# Nanobody variants against a cyclophilin TM1367-like domain-containing protein

Target sequence: MQMWLEIGTLKLKIALNNTLTARKVWEALPIESKVNTWGDEIYFDIPVELEQERPQETVEIGDVAYWPPGRALCVFFGPTPISGPGEIRPYSPVTVIGKVVEGKLGALKSIRDGEKVRLTRVED

Starting nanobody (VHH) sequence: EVQLVESGGGLVQPGGSLRLSCAASGFTVYDNDMYWVRQAPGKGLEWVSEIKRRSGGTKYPQSVRGRFTISRDNAKNTLYLQMNSLRPEDTAVYYCAKDADIDEDDDDGIPFAVRGQGTLVTVSS

The two are predicted to dock like this:
């Protein structure tokens, strides 16, 4: 399962893992939302409400995760305001559901609050 | 060189107020997302405010909403945190922070978020 994340001209390909949360996101595609930023993280509301599975307190660059308190999808591209040395720390534990596998991840640094984001399935 | 220097901390009674300052150099506060974070004794970092680059939009967690106000003076390149109605649980070292610079060509190492040395706020009767 792969999906596109599009913000303006930026297009990232995300490979979803085999979590239940990843499958529920896939089933809800296409999704449109509005971006929020927080350090080197973007996040946005999605129409998926699930209990936390496999919680993680830290993530890696390019991780795509579900954040239950906000019913949000997150993409991490660097440290957050509460990250310590050599780590990327979400505001609270997240479920990693996939990873960015194609596109300019660092271009997310230029994204501003309120920009439209669209998630769609990668077609064969 | 990027530098952040916090000041204005001290001892204050519950219900009191303090204004923290953060002098920035090596970059412009206007062009960067800026944050206040705090660390209480024996606890991890807690985010307490954000001001967005350029627009100046602000965000706060529920724990401080209505009591704390982040602001900036772009001419002085300085960030502020006005703290009102202080409570004992606000006791912490307060840091200002800027977002990390990203090196798109480097696969190693995660860039470090830039924070100052902190200023201690103690709220006690």

The site on the target includes a strand-and-loop stretch from Asn36 to Asp40, a loop from Pro79 to Ser83, and a helix-to-loop segment from Lys109 to Asp113. The binder's CDR2 faces target Thr37, Arg112 and Asp113, while CDR3 lies near target Asp40, Pro79 and Lys109. CDR1 and the framework meet the target around Pro81.

Numbering is sequential along each chain and follows no antibody scheme. All structures and outcomes here are computed, and none is measured experimentally.

## Trial 1

Leucine goes in place of Asp99 in the binder's CDR3. The aspartate forms a salt bridge with target Lys109 but sits near the like charge of target Asp40.

Predicted binding is improved, and this variant becomes the running best. Leu99 packs against target Gly39 and Pro79, while binder Ile102 and Arg115 lose contacts. Less repulsion and more nonpolar packing probably outweigh the lost salt bridge.

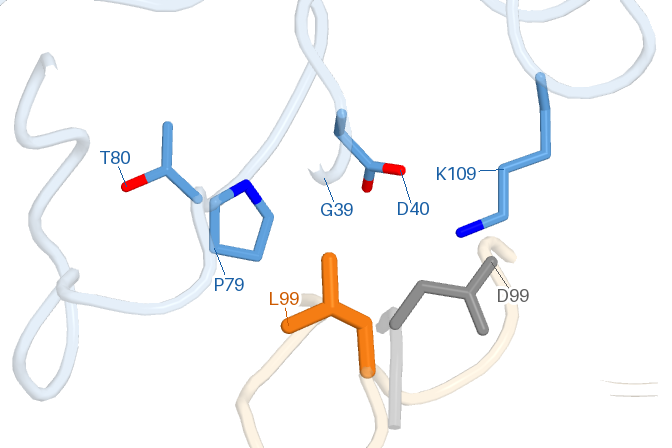
Leucine (orange) in place of Asp99 (gray), with target Gly39, Asp40, Pro79 and Lys109 in blue. Each close-up shows one of several predicted models, with close polar atoms joined by dashes; the text goes by what most predictions agree on, which may be fewer bonds.

## Trial 2

CDR2 takes histidine in place of Arg53, which hydrogen-bonds to the backbone of target Lys109 and lies close to the similarly charged target Arg112.

Predicted binding is reduced, so arginine stays. His53 only grazes target Arg112 and is probably too short to reach the backbone, giving up a hydrogen bond for little in return.

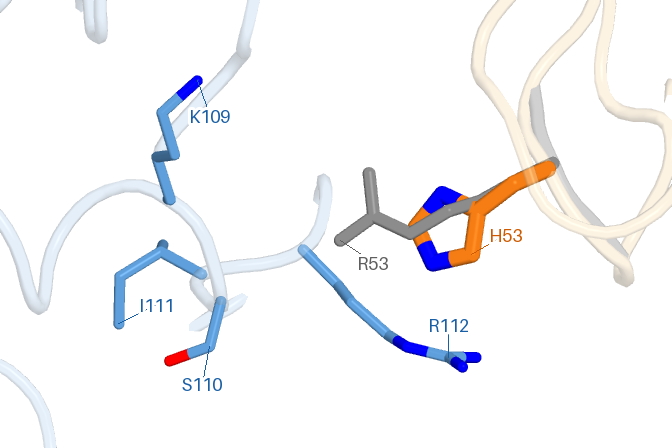
Histidine in place of Arg53, with target Lys109 through Arg112.

## Trial 3

Leucine goes in place of Glu104, a CDR3 residue with no consistent target contact.

Predicted binding is essentially unchanged, and the running best stands. Leu104 brushes target Phe77, apparently burying too little surface to matter.

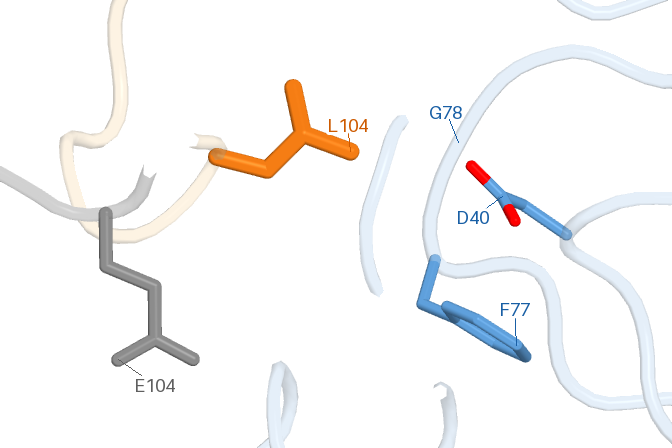
Leucine in place of Glu104, with the old binder overlaid on the new pose beside target Asp40, Phe77 and Gly78.

## Trial 4

CDR1 takes tryptophan in place of Tyr35, which hydrogen-bonds to the backbone of target Gly39 and rests against target Pro81.

The replacement is computed to be unfavorable and is dropped. Trp35 packs against both residues but lacks the hydrogen bond, suggesting that a larger ring cannot make up for the tyrosine hydroxyl.

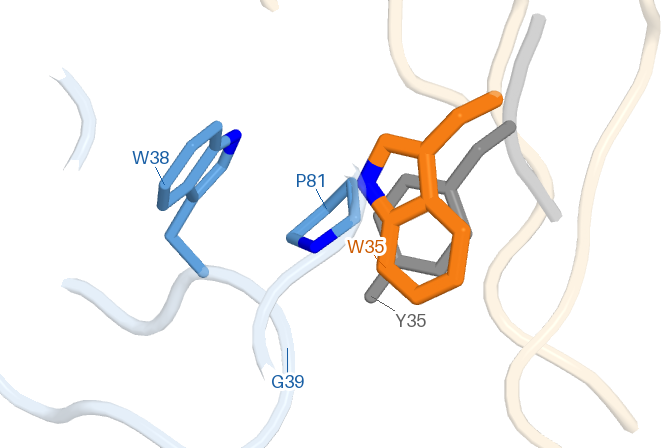
Tryptophan in place of Tyr35, with target Trp38, Gly39 and Pro81.

## Trial 5

CDR2 receives tyrosine in place of Glu50 and isoleucine in place of Arg53. The glutamate lightly touches target Thr37, Trp38 and Gly39, and the arginine bonds to the backbone of target Lys109.

Predicted binding is greatly reduced, and neither is kept. No reliable bound structure emerges, so contacts cannot explain the result. Crowding by tyrosine and loss of the arginine's hydrogen bond are both possible causes.

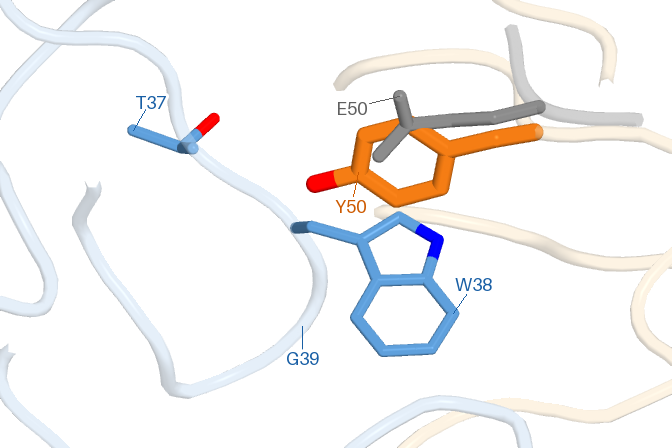
Tyrosine in place of Glu50, with target Thr37, Trp38 and Gly39.

## Trial 6

Asparagine goes in place of Pro111, a CDR3 residue that lies against target Pro79.

The replacement is computed to be favorable and joins the running best. Asn111 keeps that contact, and binder Ile110 now packs against target Ile61. Removing proline's backbone constraint may help this version of the loop settle, though the contacts give no firm explanation.

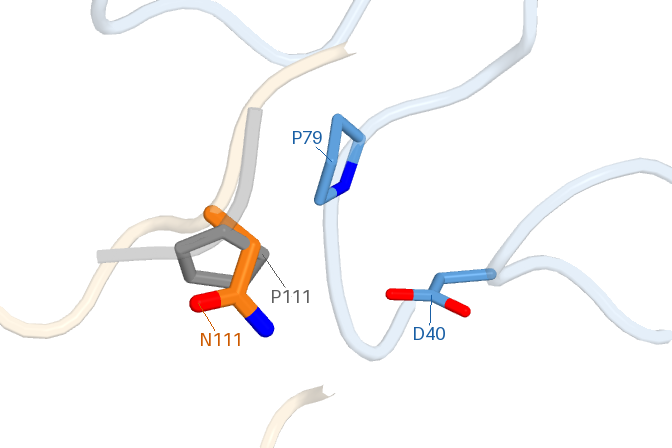
Asparagine in place of Pro111, with target Asp40 and Pro79.

## Trial 7

CDR2 takes arginine in place of Lys59, which here bonds to the backbone of target Thr37 and forms a salt bridge with target Asp113.

Predicted binding is about the same, so lysine stays. Arg59 keeps both interactions and adds packing and a hydrogen bond with target Asn36. These additions may gain little because polar groups must shed water to pair.

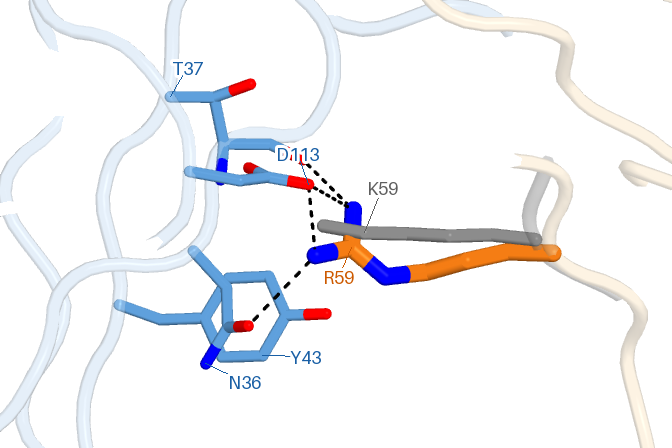
Arginine in place of Lys59, with target Asn36, Thr37, Tyr43 and Asp113.

## Trial 8

Valine goes in place of Tyr35, the CDR1 residue linking the target's Gly39 backbone and Pro81.

The replacement is computed to be strongly unfavorable, and tyrosine is retained. The binder cannot be placed on the target with confidence. Valine has neither hydroxyl nor ring, so it probably sacrifices both the hydrogen bond and the packing that tryptophan preserves.

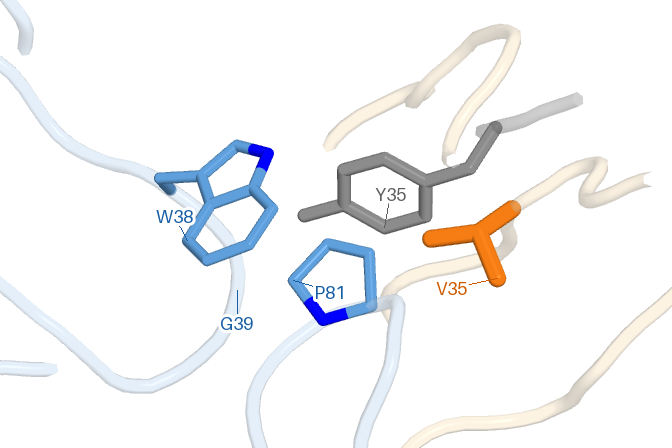
Valine in place of Tyr35, with target Trp38, Gly39 and Pro81.

## Trial 9

CDR3 takes tyrosine in place of Ile102, which in the running best only skims target Asp40 and Phe77.

Predicted binding is reduced, and isoleucine stays. Tyr102 packs against target Gly106, while binder Ile110 loses its packing with target Ile61. The larger ring may draw the loop into a less suitable position.

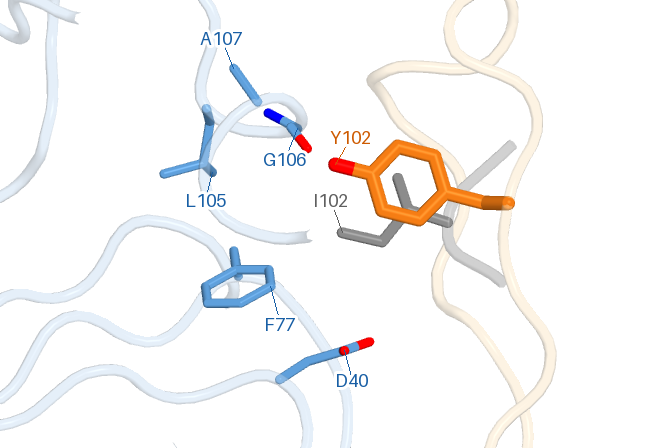
Tyrosine in place of Ile102, with target Asp40, Phe77 and Gly106.

## Trial 10

This trial combines histidine in place of Lys52 in CDR2 with valine in place of Asn111 in CDR3. The lysine hydrogen-bonds to the backbone and side chain of target Thr37 and pairs with the charge of target Asp113. The asparagine touches target Pro79.

Predicted binding is sharply reduced, and both are discarded. His52 makes no stable contact, while Val111 still meets target Pro79. Binder Phe112 gains packing with target Pro85 and Gly86, and binder Ile110 loses target Ile61. The missing lysine interactions are a plausible cause, but the replacements are not tested separately.

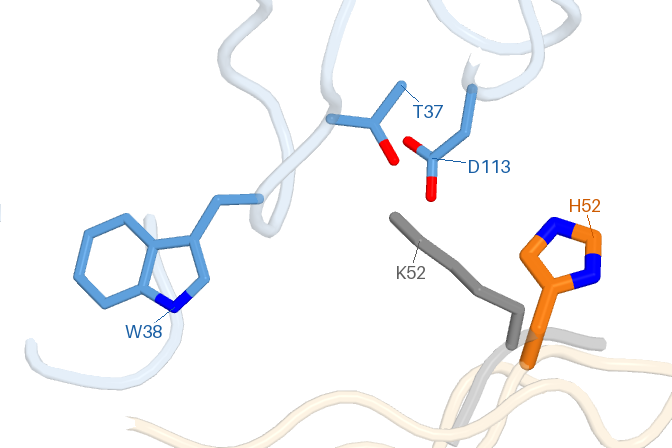
Histidine in place of Lys52, with target Thr37, Trp38 and Asp113.

## Trial 11

CDR3 receives isoleucine in place of Leu99 and valine in place of Ala113. The leucine rests against target Gly39, Asp40 and Pro79, while the alanine has no regular partner.

Predicted binding is improved, and both enter the running best. Ile99 keeps target Gly39 and Pro79, and binder Val113 also reaches Pro79, although binder Ile110 loosens from target Ile61. The two branched side chains may cover the proline ring more snugly, but neither can be credited alone.

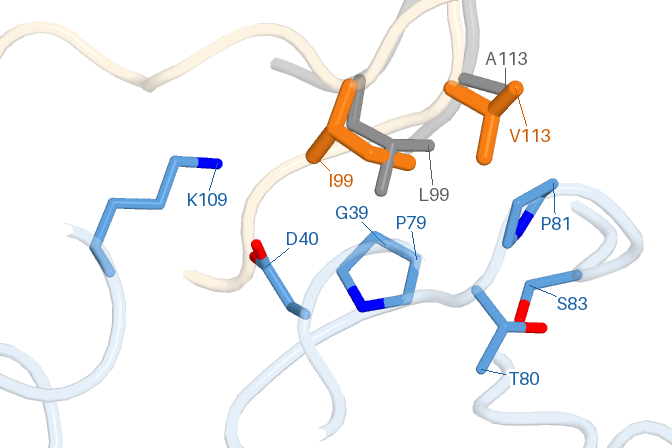
Isoleucine in place of Leu99 and valine in place of Ala113, with target Gly39, Asp40 and Pro79.

## Trial 12

CDR2 takes glutamine in place of Glu50 and histidine in place of Lys52. The glutamate now sits near the like charge of target Asp113, and the lysine engages target Thr37 and Asp113.

The pair is computed to be roughly neutral and is not carried forward. Gln50 bonds to the backbone of target Thr37, while His52 hydrogen-bonds to target Thr37 and Asp113. Together they appear to share the lysine's job, which may explain why histidine is tolerated here.

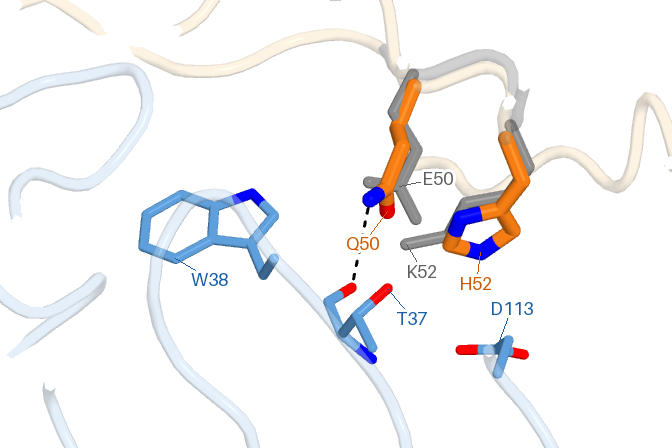
Glutamine in place of Glu50 and histidine in place of Lys52, with target Thr37, Trp38 and Asp113.

## Trial 13

Aspartate goes in place of Arg53 and leucine in place of Lys59, both in CDR2. The arginine bonds to the target's Lys109 backbone near target Arg112, and the lysine now engages target Asn36 and Asp113.

Predicted binding is little changed, leaving the running best as it is. Asp53 forms a salt bridge with target Arg112, Leu59 has no lasting contact, and CDR3 gains packing with target Asp40 and Ile61. Gains may be offsetting losses.

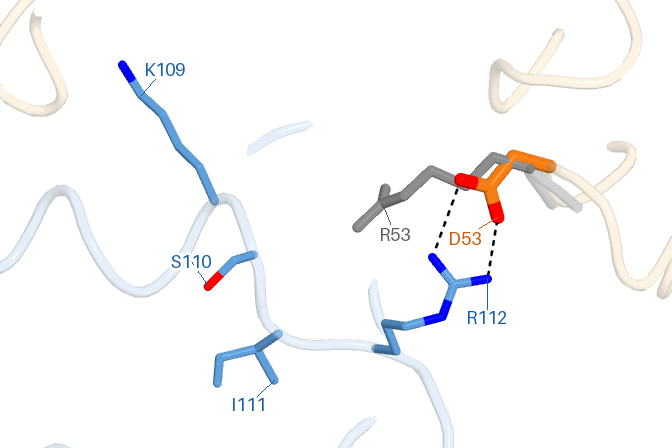
Aspartate in place of Arg53, with target Lys109 through Arg112.

## Trial 14

Proline returns in place of Asn111 in CDR3. The asparagine now hydrogen-bonds to target Asp40 as well as touching target Pro79.

The reversal is computed to be about neutral, and asparagine stays. Pro111 keeps the packing without the hydrogen bond. The advantage of asparagine in trial 6 may therefore depend on binder positions 99 and 113, which have since changed.

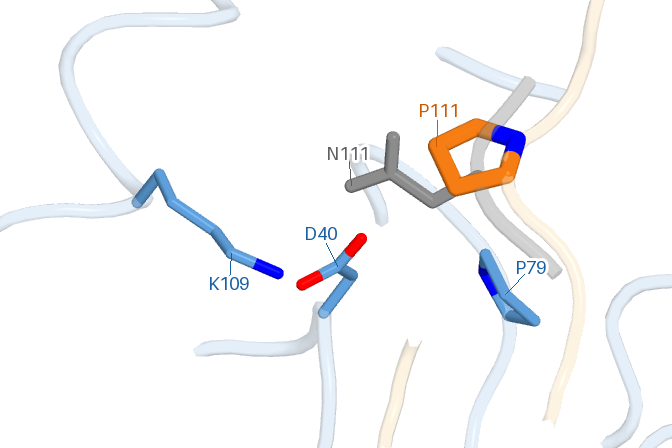
Proline in place of Asn111, with target Asp40, Pro79 and Lys109.

## Trial 15

CDR3 takes asparagine in place of Asp105, which has no persistent contact with the target.

Predicted binding is effectively unchanged, so aspartate remains. Asn105 finds no partner either, suggesting that charge here matters little.

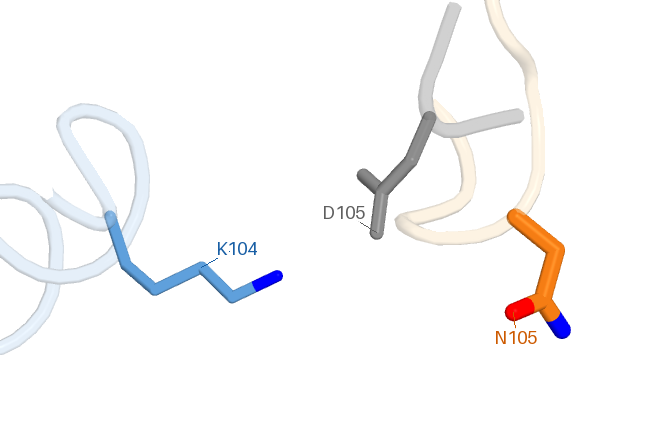
Asparagine in place of Asp105, with target Lys104.

## Trial 16

Tryptophan goes in place of Lys59 in CDR2 and leucine in place of Ile110 in CDR3. The lysine engages target Asn36 and Asp113, while the isoleucine just reaches target Ile61.

With predicted binding about level, neither is adopted. Trp59 hydrogen-bonds to target Asp113, and Leu110 nestles against target Gly78, Pro79, Gly86 and Ile88. The added packing may compensate for the lost salt bridge, or both effects may be small.

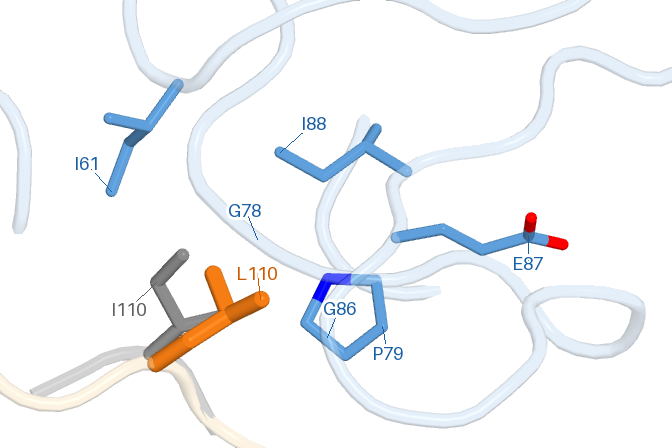
Leucine in place of Ile110, with target Ile61, Gly78, Pro79, Gly86 and Ile88.

## Trial 17

The binder receives leucine in place of Asp33 in CDR1 and tyrosine in place of Val113 in CDR3. The aspartate grazes target Thr37, and the valine sits against target Pro79.

The pair is computed to be strongly unfavorable and is dropped. Leu33 holds no contact, while Tyr113 packs along target Pro79 to Pro81 and bonds to the Pro79 backbone. Despite some other new contacts, binder Tyr35 and Lys52 lose their hydrogen bonds to target Gly39 and Thr37, respectively. The bulky ring may shift the binder off these anchors, though either replacement could contribute.

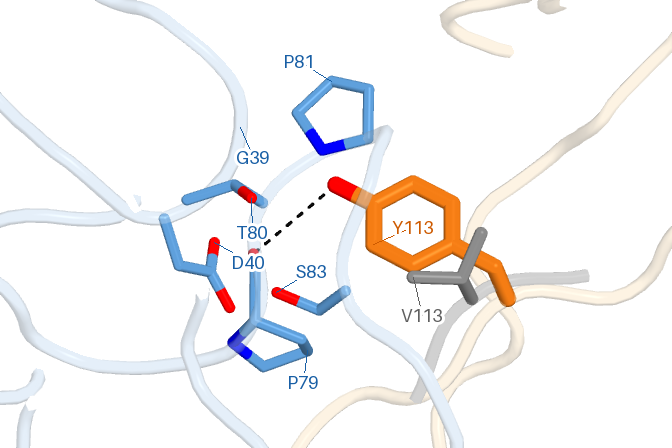
Tyrosine in place of Val113, with target Gly39, Pro79, Thr80 and Pro81.

## The final design and what the target favors

The best design overall comes from trial 11: EVQLVESGGGLVQPGGSLRLSCAASGFTVYDNDMYWVRQAPGKGLEWVSEIKRRSGGTKYPQSVRGRFTISRDNAKNTLYLQMNSLRPEDTAVYYCAKIADIDEDDDDGINFVVRGQGTLVTVSS

It carries isoleucine in place of Asp99, asparagine in place of Pro111 and valine in place of Ala113, all in CDR3. Its predicted binding is greatly improved over the start, and its interface is modelled with confidence.

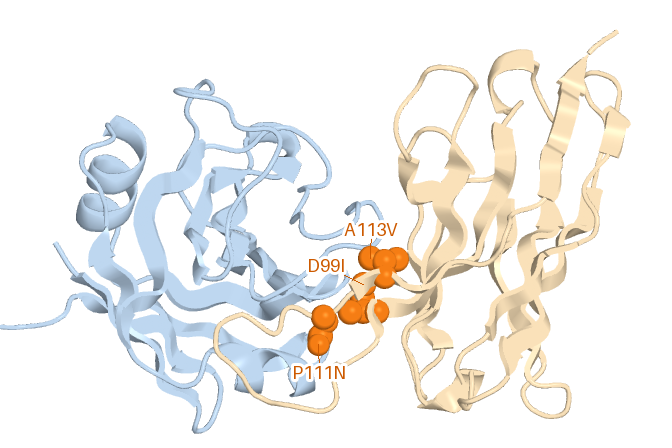
The final complex, with the target pale blue, the binder pale orange and side chains that differ from the start as orange spheres.

The predictions favor medium-sized nonpolar side chains at binder positions 99 and 113, covering target Pro79. They also favor tyrosine at binder position 35, where it both packs against target Pro81 and bonds to the Gly39 backbone. Framework residues Val37, Leu45, Trp47 and Arg115 complete the modelled interface but are not varied.

In CDR2, the predictions favor polar partners for target Thr37 and Asp113, supplied by Lys52 or by Gln50 with His52. Binder position 53 appears to need a polar interaction too, either arginine with the target's Lys109 backbone or, in one paired replacement, aspartate with target Arg112. Binder positions 59, 104, 105 and 110 tolerate the replacements tried, and the preference at 111 depends on context.

The predictions argue against aspartate at binder position 99 beside target Asp40, histidine at 53 and tyrosine at 102. Tyrosine at 50 or 113 is also suspect, though each is tried only in a pair. Across the series, they favor added packing only where the hydrogen bonds to target Thr37 and Gly39 survive.